Scientist: The target is a GIY-YIG domain-containing protein from Cyanobacteriota: MTEDIQSLASLEFIPYIDSEGKLPDFVQGKIGVYAIFDSEKVLQFVGYSRDIYLSLKQHLVRQTQYCYWLKVQTIDKPSRTILESIRSSWIAENGSQPQGNGVDAAKWNDPIDTKTVMTAEETANYEGIFADEIAKDKLLKNVARRVENEIFALLKARGVTEEIRFNPKLKTSGLLDLK

The starting nanobody, numbered sequentially along its chain, is: EVQLVESGGGLVQAGDSLRLSCTASGRTSSSDVMAWFRQAPGKEREFVSVIFRDIGDTDYADSVRGRFSISADSAKNTVYLQMNSLKPEDTAVYYCAVGKSGARSSVRYGEVYDHWGQGTQVTVSS

In silico complex, binder last:
């Protein structure tokens, strides 16, 4: 009888995106721990969430190129202690810290800050605006929309059919995160 | 409509402790996130701490990690911020907020919170 921790080795790889372009149906409404693997089945990130489905969508838009395979353990009763224990056990089993849990943690965990990927033209335009917060907000929203379109193109190329909607409240700050 | 009332602020000396309370009136869900933000004079409002009440998970700004502790009493619909080892830099108006965001990454951003309290002043003298 497994206590409350299944090993990564005992779990099956599940496609991140199925043949219909969808996230795994069984994670809808589920709390648990998930491990994300790239196309070569190298562990890239281990996380936990009270809403696995939303979290997988978030990681997909942030790190599209690394989101190919999953291993998942759900829990029935919310427990941070159990979730932390499972995540720590899986990272230890891997033998090294995945890049997403270390040097790249911000890229996996934070909203996309589109100011960090502004073009030279966008940067010049932004820095040329003085004392006009409406104009700055409009420019940042336009940068966020450009980056959003690039992400949608990457998702389309992966065959993703999931509905992806970024929170419009964050776009005026140049941020992309799902609603 | 949800309304939030903060209390427990005051004037203290560096090194002291304070406990802030935030009580929600109206209906909230266990899946709501509740957070503390603060705003010092002349500065932007900044994230302090959040609690995900459904799983008991918490997070903190780096500037307060290890000194502040957030907790909840669901029966009283109240969230607490225990502030230990206070520094003059902690001087600010502290705001409680509640929102329905499911995205853990978004909870540090005030834009995603639907309801805010009026704030309680914390002043830390050296």

All structures and binding effects discussed here are computed, not measured.

What does Y109L in the binder's CDR3 do?

Colleague: It is predicted to bind far worse than the starting design. The tyrosine rests against target P111 and L175, whereas the leucine variant has no reliably modelled complex. Leucine is hydrophobic too, so that property alone seems insufficient here.

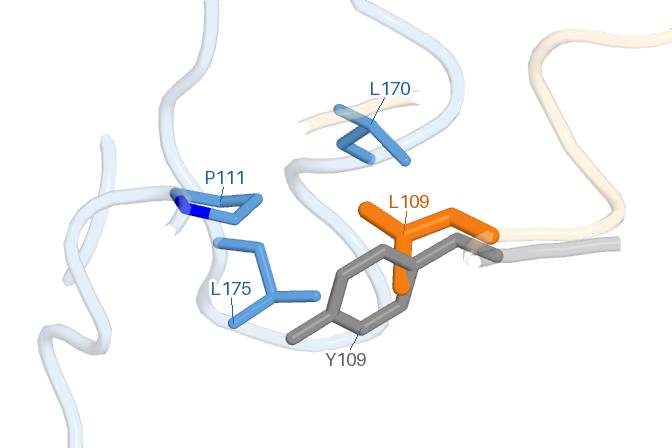
Y109L beside target P111, L170 and L175, with the old side chain gray, the new one orange and target residues blue. Throughout, dashed lines are the polar contacts of just the one model drawn; the text follows the consensus of the predictions, so the two can differ.

Scientist: How about S105R, in the same loop?

Colleague: Computed binding goes down sharply. The serine hydrogen-bonds to target R62 and D177 and touches D110 and P111. With arginine the binder's placement is uncertain; a long, positive side chain may be hard to fit next to R62.

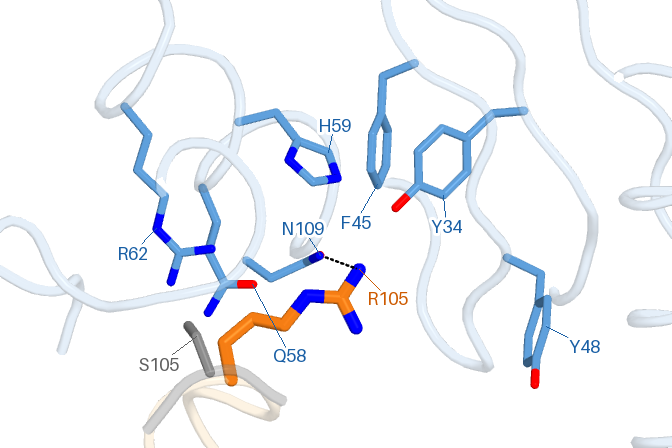
S105R among target residues including Y48, Q58 and R62.

Scientist: And D114Y, further along CDR3?

Colleague: That variant ranks far lower than the start. Aspartate forms a salt bridge with target K169, which neutral tyrosine cannot do. Losing it is a plausible cause, though there is no dependable pose to show where the ring goes.

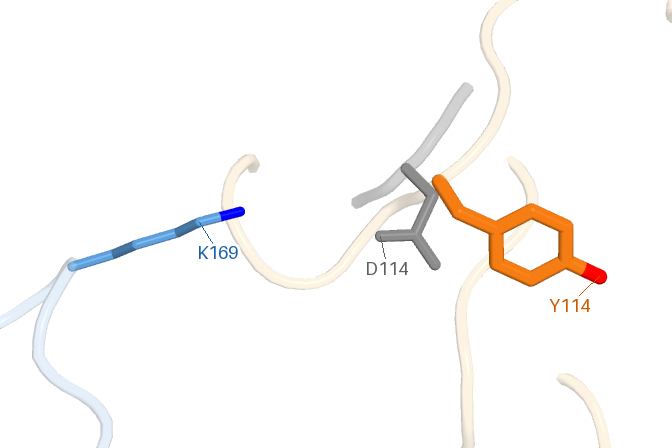
D114Y with target K169.

Scientist: What happens with F52R in CDR2?

Colleague: It is a much poorer predicted binder. The phenylalanine lies against target R50, and arginine would put a like charge in place of that ring. Repulsion is only a guess, since the variant cannot be placed with confidence.

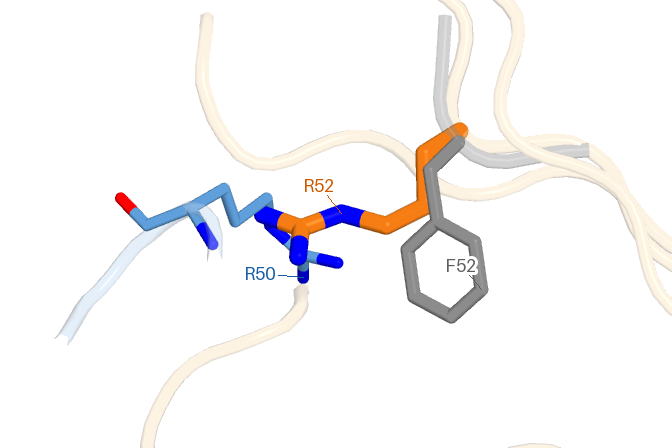
F52R near target R50, with the variant laid onto the earlier design's pose.

Scientist: What about F52N?

Colleague: This also ranks far below the start, with no clear binding arrangement. Asparagine is neutral, so repulsion cannot explain both results. Both substitutions remove the ring, which may matter for the contact with target R50 or for the shape of CDR2.

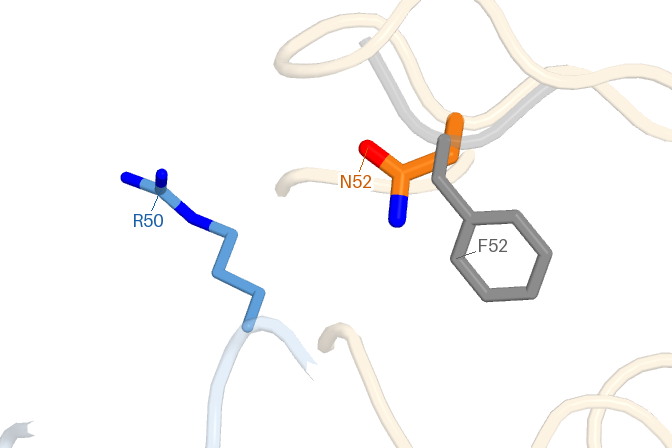
F52N with target R50.

Scientist: Back in CDR3, how does Y109F fare?

Colleague: It is predicted to weaken binding greatly. Phenylalanine keeps the ring that meets target P111 and L175, yet no trustworthy pose emerges. Like leucine it lacks the hydroxyl, which suggests that group matters, although the tyrosine's contacts don't show why.

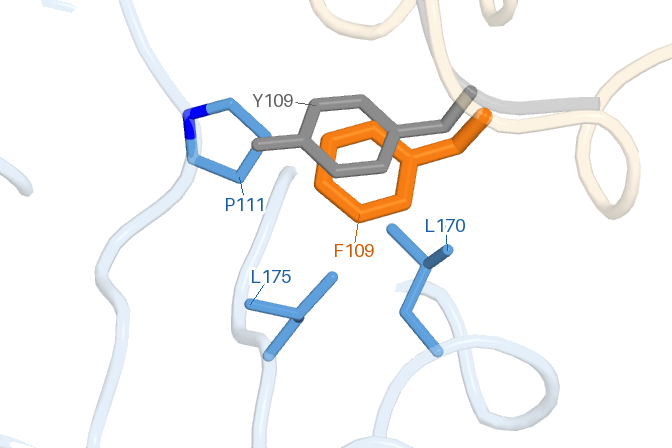
Y109F beside target P111, L170 and L175.

Scientist: What does I55D do in CDR2?

Colleague: It ranks higher than the start and becomes the incumbent. Isoleucine touches target R50 and P78. Aspartate gives up P78 but stays against R50 and adds a salt bridge to it, while binder F52 loses its own R50 contact. Pairing with the arginine's charge appears to outweigh the lost packing.

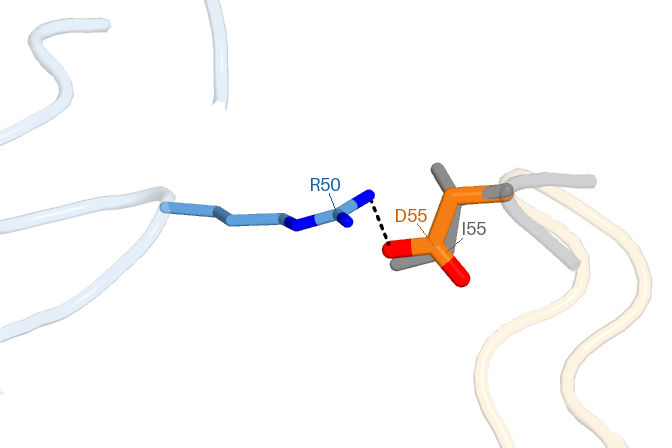
I55D near target R50, with the old binder laid onto the new pose.

Scientist: With D55 carried forward, what about D114E?

Colleague: It is predicted to bind worse than the incumbent. The salt bridge to target K169 dwindles to a glancing contact, even as binder D57 gains contact with target R50. The charge is unchanged, so glutamate's extra methylene probably puts the carboxylate in a less useful spot.

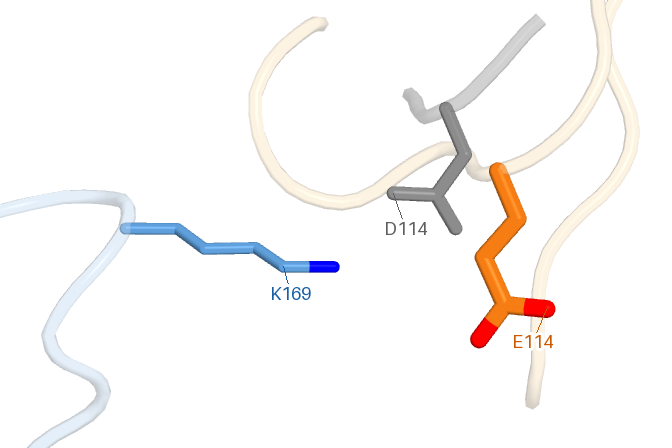
D114E with target K169.

Scientist: How does S105R behave in the D55 background?

Colleague: Again, computed binding drops steeply. The incumbent's serine hydrogen-bonds to target R62 and D177 and touches P111, while the arginine variant has no reliable pose. The CDR2 change evidently does not make this position more tolerant of arginine.

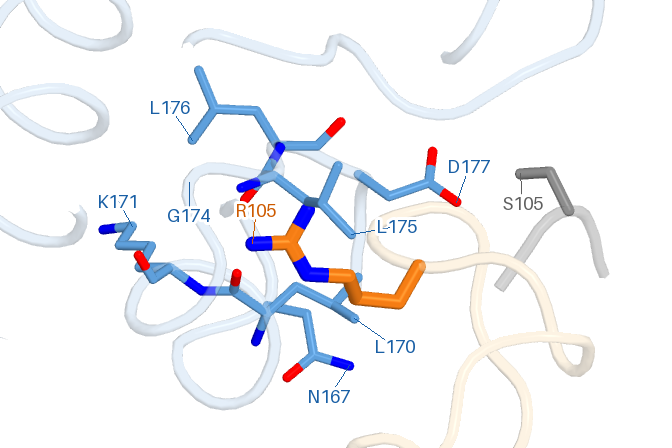
S105R laid onto the earlier design's pose, near target residues including N167, L175 and D177.

Scientist: And V112Y in CDR3?

Colleague: It ranks far lower than the incumbent. Valine makes a compact hydrophobic contact with L170, on a target helix. Tyrosine may be too large for that space, but the modelled complex is too uncertain to show its contacts.

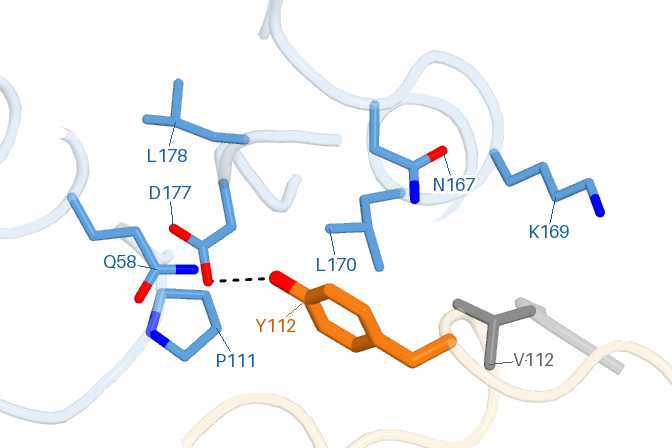
V112Y among target residues including N167, K169 and L170.

Scientist: What comes of K100E, near the start of CDR3?

Colleague: Computed binding goes up, so E100 joins D55 in the incumbent. The lysine has no consistent partner, and glutamate only grazes target K169. Elsewhere, binder D57 settles against target R50, while D55 loses its packing with R50 and binder S105 its packing with target P111. These contacts don't clearly explain the gain, though reversing the charge may suit a site rich in lysine and arginine.

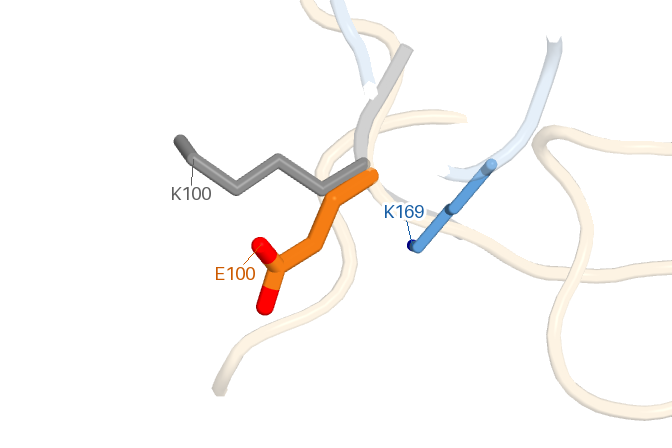
K100E with target K169.

Scientist: On that design, what does G102D do in CDR3?

Colleague: It gives a poorer predicted binder. Glycine brushes target L178 and K179; aspartate brushes L54 and K179 without forming a salt bridge, and binder S105 regains contact with target P111. The cause is unclear, but added negative charge does not help everywhere.

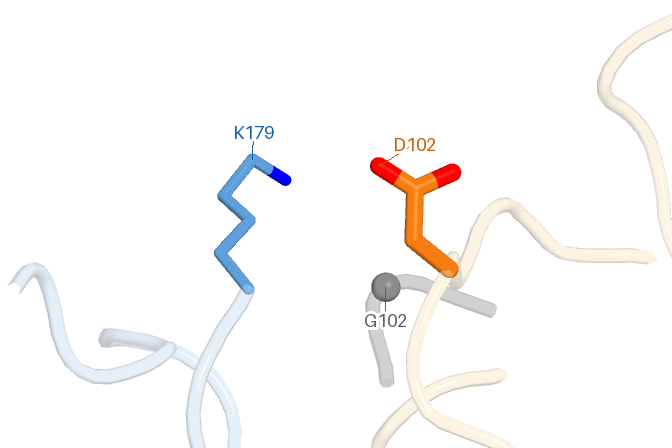
G102D with target K179.

Scientist: And G102I?

Colleague: This substitution is predicted to strengthen binding and is carried forward. Glycine's faint contacts with target L178 and K179 disappear, and isoleucine makes no lasting ones. However, binder E100 gains a backbone hydrogen bond to target K179, binder S105 gains a hydrogen bond to target Q58, and binder R104 no longer sits near the like charge of target R50. The branched side chain may favor a loop shape that neither glycine nor aspartate encourages.

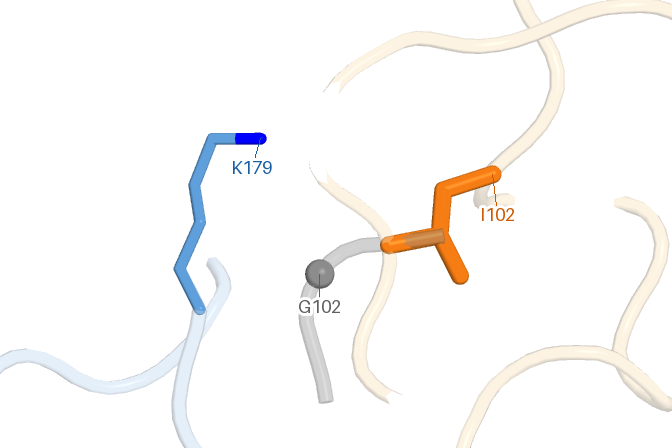
G102I with target K179.

Scientist: What about Y109W on this incumbent?

Colleague: It is predicted to bind far worse. Tyrosine now nestles against target P111, L170 and L175, while the tryptophan variant cannot be positioned reliably. Taken with leucine and phenylalanine, this suggests a need for tyrosine's particular shape and hydroxyl.

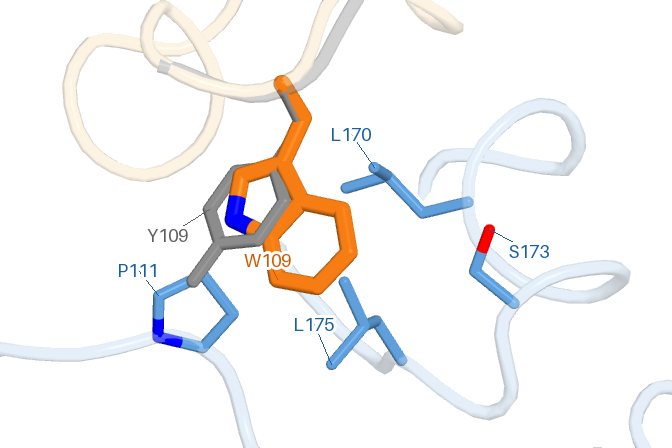
Y109W laid onto the earlier design's pose, beside target P111, L170, S173 and L175.

Scientist: How does S105K compare with the incumbent?

Colleague: It ranks much lower. The serine hydrogen-bonds to target Q58, R62 and D177, and with lysine no convincing pose remains. As with arginine, both length and positive charge could disrupt that network, and these variants don't separate the two.

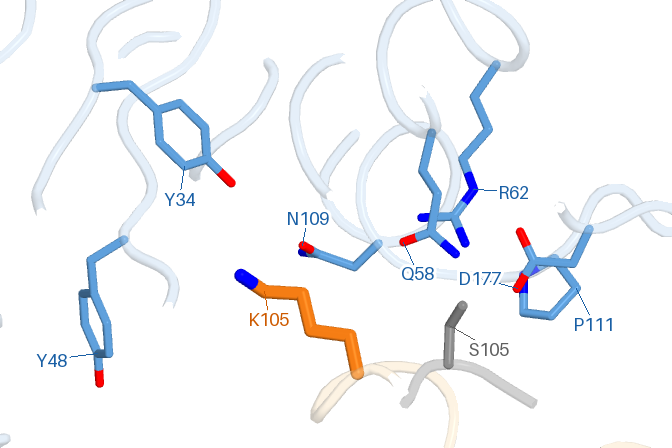
S105K among target residues including Q58, R62 and D177.

Scientist: Which design is best overall?

Colleague: The one carrying I55D, K100E and G102I, which ranks far higher than the start and has a confidently predicted interface. Its sequence is: EVQLVESGGGLVQAGDSLRLSCTASGRTSSSDVMAWFRQAPGKEREFVSVIFRDDGDTDYADSVRGRFSISADSAKNTVYLQMNSLKPEDTAVYYCAVGESIARSSVRYGEVYDHWGQGTQVTVSS

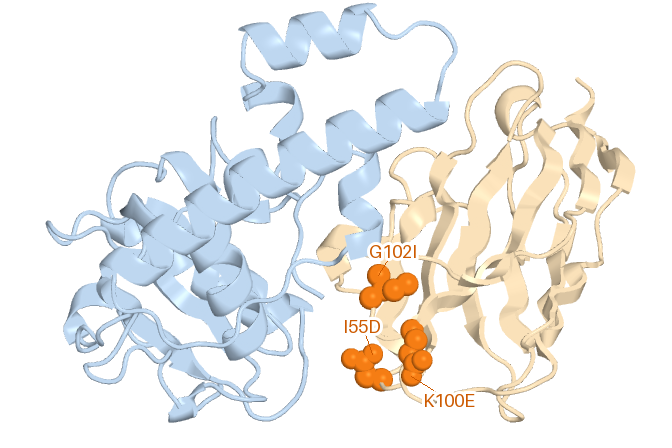
The final complex, with the target pale blue, the binder pale orange and the side chains from I55D, K100E and G102I as orange spheres.

Scientist: So what does this target want from a binder?

Colleague: The predictions favor well-placed acidic side chains facing its basic residues. Binder D55 and D57 form salt bridges with target R50, and binder D114 with target K169, where aspartate is preferred to glutamate. At binder position 100, glutamate is preferred to lysine.

They also favor a small polar residue at binder 105, where serine links target Q58, R62 and D177. Binder S106 and E111 add hydrogen bonds to target D177 and S173, respectively, though no variant tests them. Hydrophobic contact comes from binder Y109, against target P111, L170 and L175, and from compact V112, against L170. Isoleucine at binder 102 seems to help indirectly, through loop shape.

In the binder, the predictions argue against long positive side chains at 105, tyrosine at 112 or 114, aspartate at 102, and replacing Y109 even with another aromatic. They also favor keeping F52, although it is only tested in the starting design.